Editing an antibody against methylmalonyl-CoA mutase

The target was methylmalonyl-CoA mutase, a vitamin B12-dependent enzyme, represented here by a sequence that may be just one of its domains. The site spanned several helices and neighboring strands and loops, mixing acidic side chains with hydrophobic patches. The binder was an antibody Fv, a pair of heavy and light variable domains.

Target sequence: MSEDSTRNVRCLVAKVGLDGHDRGAHVITRAFRDAGFEVIYSGLHKAPDEIVQAAVQEDVDVLGISILSGAHNTLVPKIIEGLAEYDAAEDTLVIVGGIIPDEDRADLEAAGVDAIFGPGTPMADTISFIESNAPHRD

Starting antibody: VH: QVQLVQSGAEVKKPGASVKVSCKASGYNFKFNYMHWVRQAPGQGLEWMGYIYPLDGLTEYNQKFKDRVTMTRDTSTSTVYMELSSLRSEDTAVYYCARYGIRRRSLDYWGQGTLVTVSS VL: DVVMTQSPLSLPVTLGQPASISCRSSQSLLLFERINLLHWFQQRPGQSPRRLIYKASNRDSGVPDRFSGSGSGTDFTLKISRVEAEDVGVYYCSQSRKLPYTFGGGTKVEIK

Every structure and binding outcome here came from computation rather than experiment. Antibody residues carry H: for the heavy chain or L: for the light chain, and target residues have no prefix. Numbering runs sequentially along each chain, not by an antibody scheme. Each variant was built on and compared with the reference, meaning the best design up to that point.

Variant 1. H:Leu57Lys and H:Arg102His came together, and the predicted consequence for binding was a large loss. In CDR-H2, H:Leu57 had rested against Asp102 and Arg105. In CDR-H3, H:Arg102 had formed a salt bridge with Asp114, hydrogen-bonded to the Glu90 backbone and touched Leu93. The variant could not be placed reliably on the target. Histidine is shorter than arginine and mostly uncharged, but either edit could have been responsible.

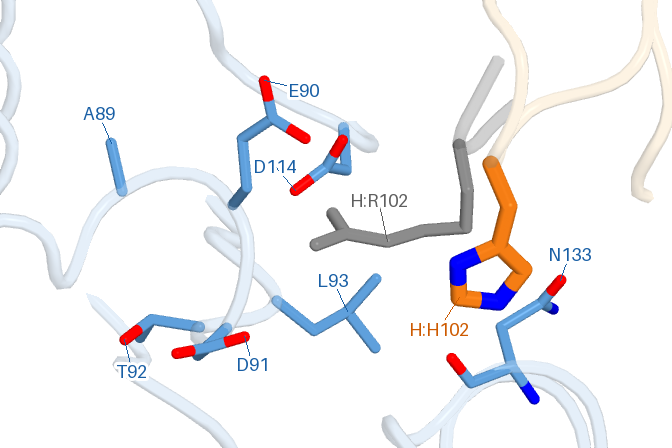
H:Arg102His laid onto the earlier pose near Glu90, Leu93 and Asp114, with the old side chain gray, the new one orange and target residues blue. Throughout, dashed lines are the polar contacts of just the one model drawn; the description keeps to bonds found in a majority of the models.

Variant 2. In silico, H:Tyr52Gln left affinity about the same. This CDR-H2 tyrosine had only grazed Arg105 and the strand from Ala115 to Phe117, and glutamine made no lasting contact. The ring apparently contributed little, and the starting design remained the reference.

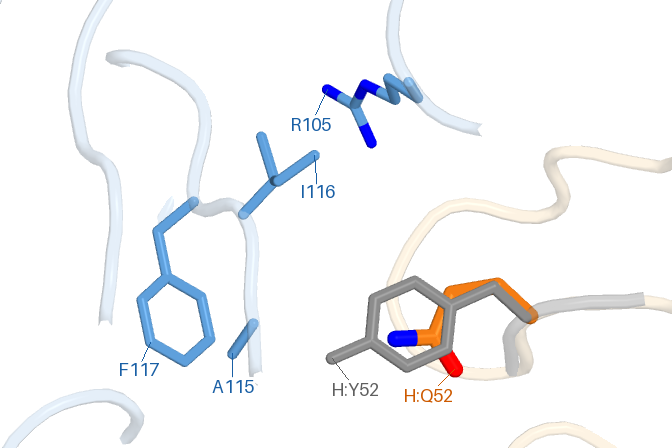
H:Tyr52Gln beside Arg105, Ala115, Ile116 and Phe117.

Variant 3. My read on H:Leu57Tyr was a probable gain in predicted affinity. Tyrosine lay against Asp102 and Arg105, as leucine had, and nearby H:Tyr50 picked up a hydrogen bond to Glu109. A flat ring with a polar tip may suit this charged surface better than a purely aliphatic side chain. This became the reference.

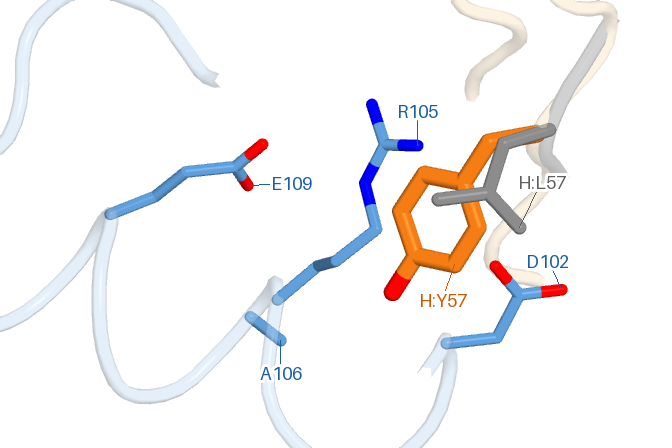
H:Leu57Tyr with Asp102, Arg105, Ala106 and Glu109.

Variant 4. In models of the complex, the H:Phe31Arg variant bound far less favorably than the reference. The CDR-H1 phenylalanine had covered Asp125, Ser128 and Phe129, and with arginine no dependable pose emerged. Although Asp125 offered an opposite charge, this spot probably needed a nonpolar partner for Phe129.

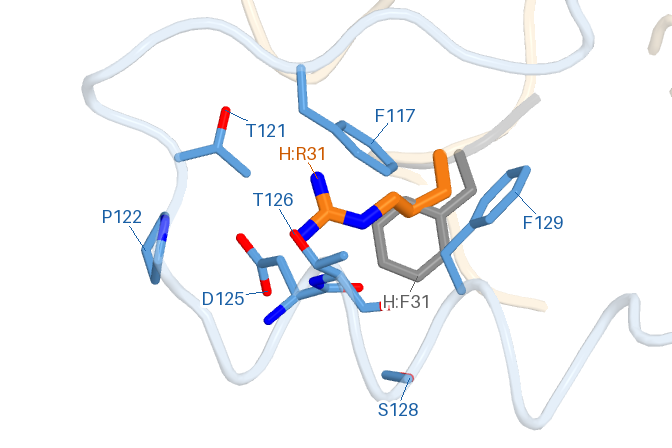
H:Phe31Arg laid onto the earlier pose near Asp125, Ser128 and Phe129.

Variant 5. The computed effect of H:Arg104Asn on binding was strongly negative. From CDR-H3, the arginine had paired with Asp114, leaned on Gly112 and hydrogen-bonded to the backbones of Glu109, Gly112 and Val113. The variant's position on the target was uncertain. Asparagine likely lacked the reach and charge to serve both a carboxylate and a cluster of backbone oxygens.

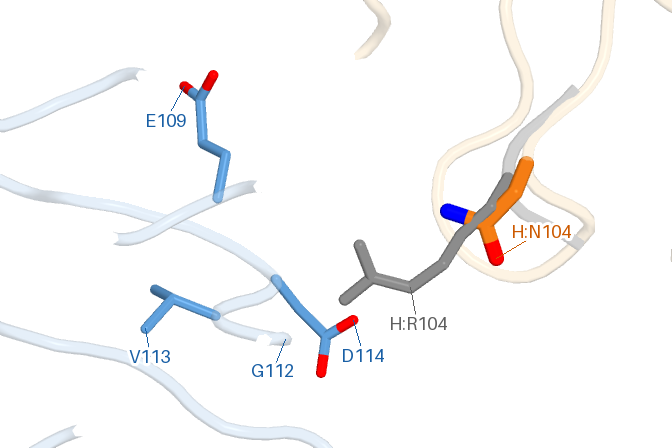
H:Arg104Asn laid onto the earlier pose near Glu109, Gly112, Val113 and Asp114.

Variant 6. The binder carrying H:Tyr52Ile was predicted to underperform the reference. Isoleucine only brushed Arg105 and Glu109, replacing a tyrosine that was itself barely engaged. Elsewhere, H:Tyr57 gained a hydrogen bond to the Asp102 backbone and L:Phe32 reached Gly112. These contacts did not explain the drop, especially since glutamine had been tolerated here.

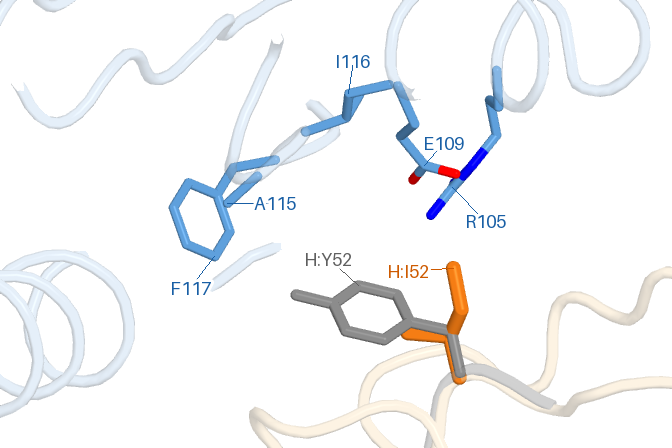
H:Tyr52Ile near Arg105, Glu109 and Phe117.

Variant 7. For H:Tyr57Lys, the expected result was a large loss in binding. The ring that had lain across Asp102 and Arg105 was gone, and the model found no convincing arrangement of the complex. Lysine offers less packing surface and may have been repelled by Arg105. It could therefore have been enough to account for variant 1.

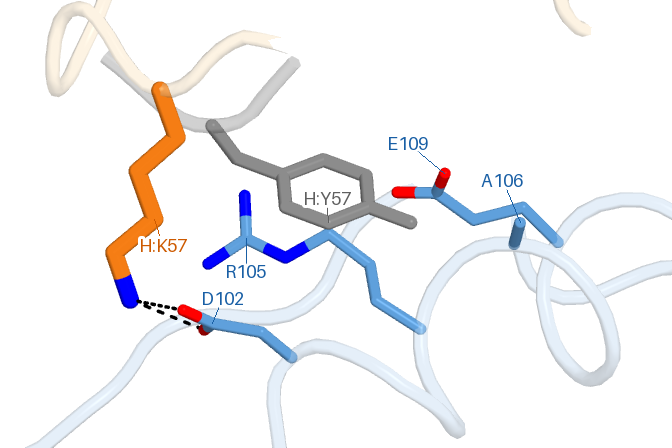
H:Tyr57Lys near Asp102, Arg105 and Ala106.

Variant 8. In silico, H:Tyr33Val with H:Arg102Glu lowered affinity sharply. H:Tyr33, in CDR-H1, had both packed against Glu109 and hydrogen-bonded to it, while H:Arg102 had engaged the Glu90 backbone and Leu93. No trustworthy pose remained. Valine has no hydroxyl to offer, and glutamate brought negative charge to an acidic region, but the two effects could not be separated.

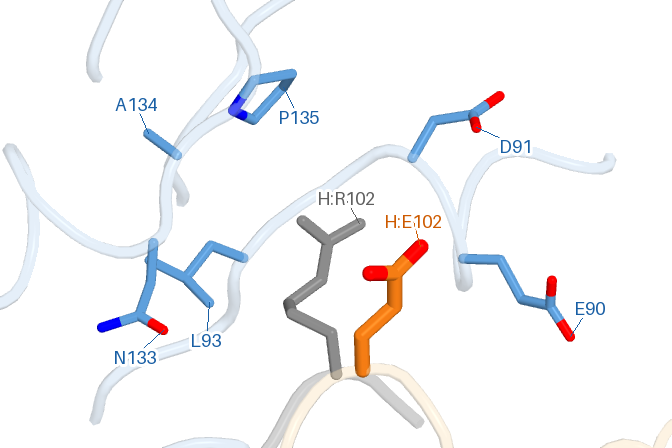
H:Arg102Glu near Glu90, Asp91, Leu93 and Asn133.

Variant 9. I read L:Lys55Asn as a likely loss in predicted affinity. The CDR-L2 lysine had formed a salt bridge with Glu90, whereas asparagine held no steady contact. H:Tyr50 also lost its bond to Glu109, and H:Arg104 its bonds to the Glu109 and Val113 backbones. New contacts from H:Tyr57 to the Asp102 backbone and from L:Phe32 to Gly112 evidently did not compensate, suggesting that the charge pair mattered.

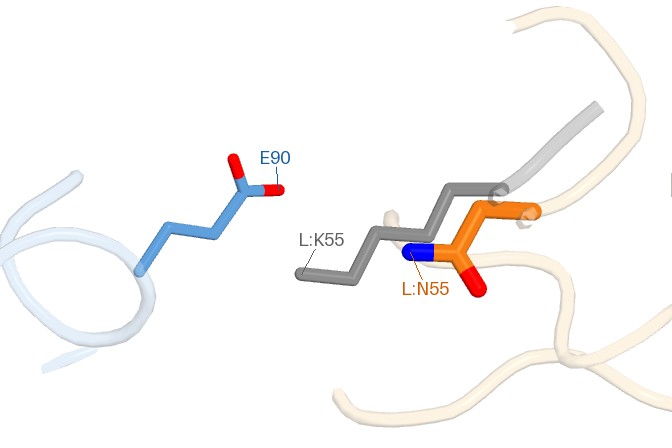
L:Lys55Asn opposite Glu90.

Variant 10. In the modelled complex, the L:Phe32Trp variant bound more favorably than the reference. This CDR-L1 position sat on a hydrophobic patch of Ile80, Ala84, Ala89 and Ala111. Tryptophan still covered the first three, extended to Glu90 and Gly112, and hydrogen-bonded to the Ala111 backbone. Its larger ring and NH donor, which phenylalanine lacks, probably outweighed the loss of H:Arg104's bonds to the Glu109 and Val113 backbones. The edit joined H:Tyr57 in the reference.

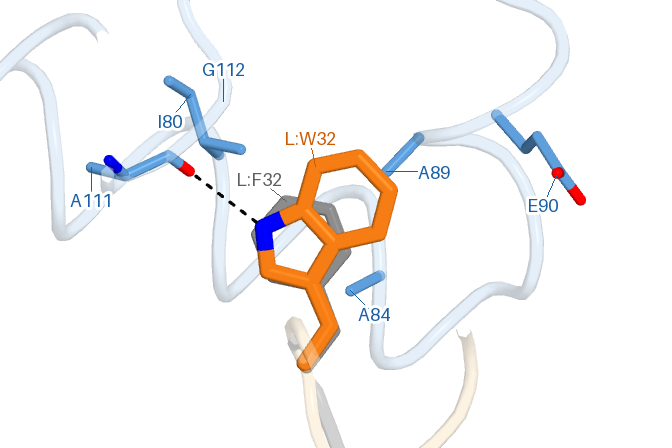
L:Phe32Trp among Ile80, Ala84, Ala89, Glu90, Ala111 and Gly112.

Variant 11. The predicted effect of L:Leu31Glu plus L:Arg34Tyr was heavily negative. Within CDR-L1, the leucine had rested on Ala111 and the arginine had paired with Asp87. The variant had no well-defined binding pose. One edit put a charge at a nonpolar contact and the other removed a salt bridge partner, so either or both could have done the damage.

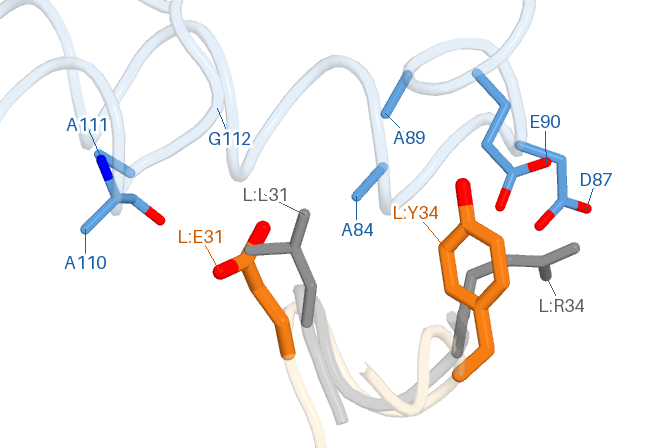
L:Leu31Glu and L:Arg34Tyr near Asp87, Glu90 and Ala111.

Variant 12. With H:Arg102Leu and L:Ile35Asn, the binder was expected to fall short of the reference. H:Arg102 had been hydrogen-bonding to the backbones of Glu90 and Asn133 and touching Pro135, while leucine simply packed against Leu93. In CDR-L1, L:Ile35 had pressed on Glu90, which asparagine hardly reached. L:Lys55 lost its salt bridge too, though H:Arg104 recovered its two backbone bonds. A looser hold around Glu90 was a plausible cause, and both edits touched that residue.

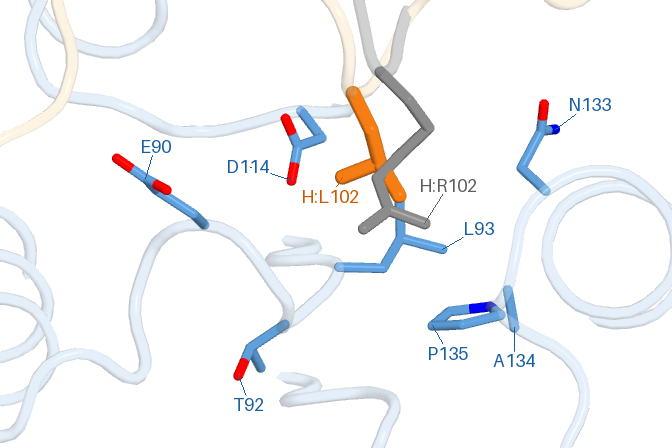
H:Arg102Leu near Glu90, Leu93, Asn133 and Pro135.

Variant 13. H:Asn28Thr together with L:Trp32Phe produced a computed loss in binding. In CDR-H1, the asparagine's hydrogen bond to Ser128 gave way to a glancing threonine contact with Ser132. Phenylalanine stayed on the hydrophobic patch but gave up the bond to the Ala111 backbone. Backbone bonds gained by H:Tyr57 and H:Arg104 did not rescue the variant. Reversing variant 10 could explain the result, leaving the threonine's share unknown.

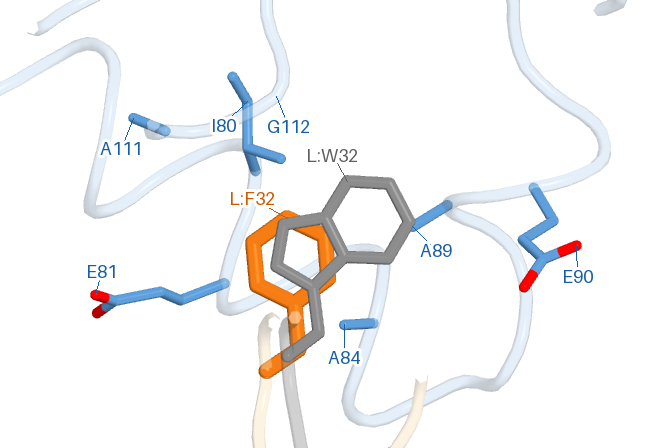
L:Trp32Phe among Ile80, Glu81, Ala84, Ala89 and Ala111.

Variant 14. In silico, H:Phe31Leu with H:Tyr50Trp raised affinity. Leucine kept the contacts with Asp125, Ser128 and Phe129, consistent with a nonpolar preference there. In CDR-H2, tryptophan dropped H:Tyr50's bond to Glu109 and made no persistent target contact. Meanwhile, H:Tyr57 bonded to the Ala106 backbone, H:Glu59 settled against Ala106, and H:Ile101 traded Asp114 for Asn133. The gain may have come from this repositioning, and neither edit could be credited alone. Both entered the reference.

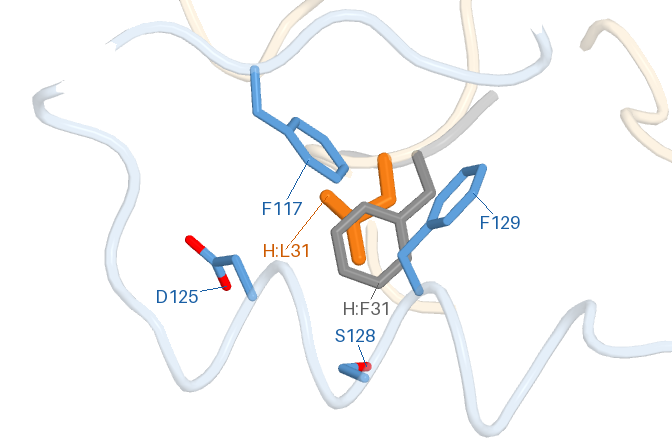
H:Phe31Leu beside Phe117, Asp125, Ser128 and Phe129.

Variant 15. My reading of H:Asp55Tyr was a steep fall in predicted affinity. The CDR-H2 aspartate had formed a salt bridge with Arg105. Tyrosine instead packed against Arg105 and Phe117 and hydrogen-bonded to Thr121 and the Gly118 backbone. Those new contacts apparently could not replace a negative charge beside the arginine.

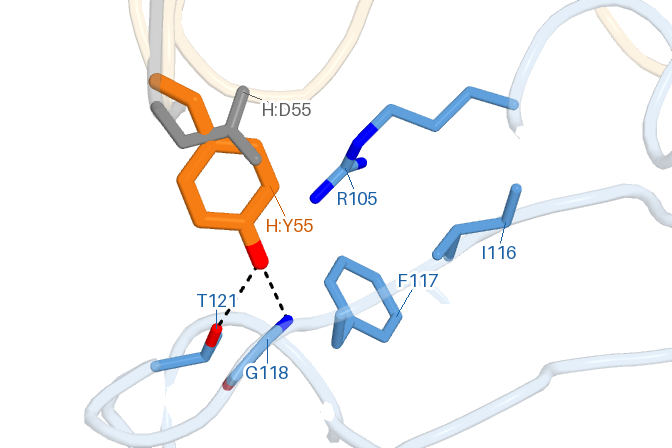
H:Asp55Tyr with Arg105, Phe117, Gly118 and Thr121.

Variant 16. Modelled on the updated reference, the H:Tyr57Lys variant bound much less favorably. This time it had a pose, in which lysine touched Asp102 and Arg105 and formed a salt bridge with Asp102. H:Tyr33 also gained a bond to Arg105. However, the bond to the Ala106 backbone disappeared, as did H:Glu59's packing there. As in variant 7, the ring seemed more useful here than a positive charge.

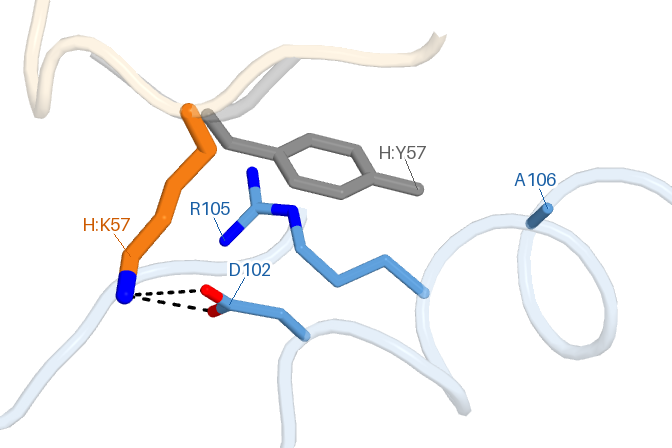
H:Tyr57Lys with Asp102, Arg105 and Ala106.

The best design overall was variant 14, carrying H:Phe31Leu, H:Tyr50Trp, H:Leu57Tyr and L:Phe32Trp. It was predicted to bind far better than the starting antibody, with a confidently modelled interface.

Final antibody: VH: QVQLVQSGAEVKKPGASVKVSCKASGYNFKLNYMHWVRQAPGQGLEWMGWIYPLDGYTEYNQKFKDRVTMTRDTSTSTVYMELSSLRSEDTAVYYCARYGIRRRSLDYWGQGTLVTVSS VL: DVVMTQSPLSLPVTLGQPASISCRSSQSLLLWERINLLHWFQQRPGQSPRRLIYKASNRDSGVPDRFSGSGSGTDFTLKISRVEAEDVGVYYCSQSRKLPYTFGGGTKVEIK

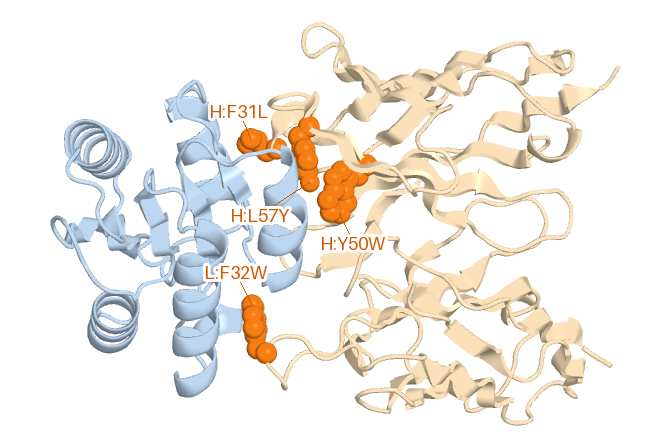
The whole final complex, with the target pale blue, the binder pale orange and side chains that differ from the start as orange spheres.

Against this target, the predictions favored charge pairs at particular points: H:Arg104 with Asp114, H:Asp55 with Arg105, and L:Lys55 with Glu90. Between them, they favored tyrosine at H:57 over Asp102 and Arg105, tryptophan at L:32 on the patch around Ile80 and Ala89, and a nonpolar leucine or phenylalanine at H:31 against Phe129.

H:Asn28, H:Tyr33, H:Arg102, L:Leu31, L:Arg34 and L:Ile35 also looked worth keeping for their contacts, although each was changed only alongside another edit. H:Trp50 likewise had support only as part of a pair, and the lightly engaged H:52 accepted glutamine but not isoleucine.

The predictions argued against giving up established salt bridges, even for additional contacts, and against replacing the packing side chains at H:31 and H:57 with positive ones just because an aspartate lay nearby.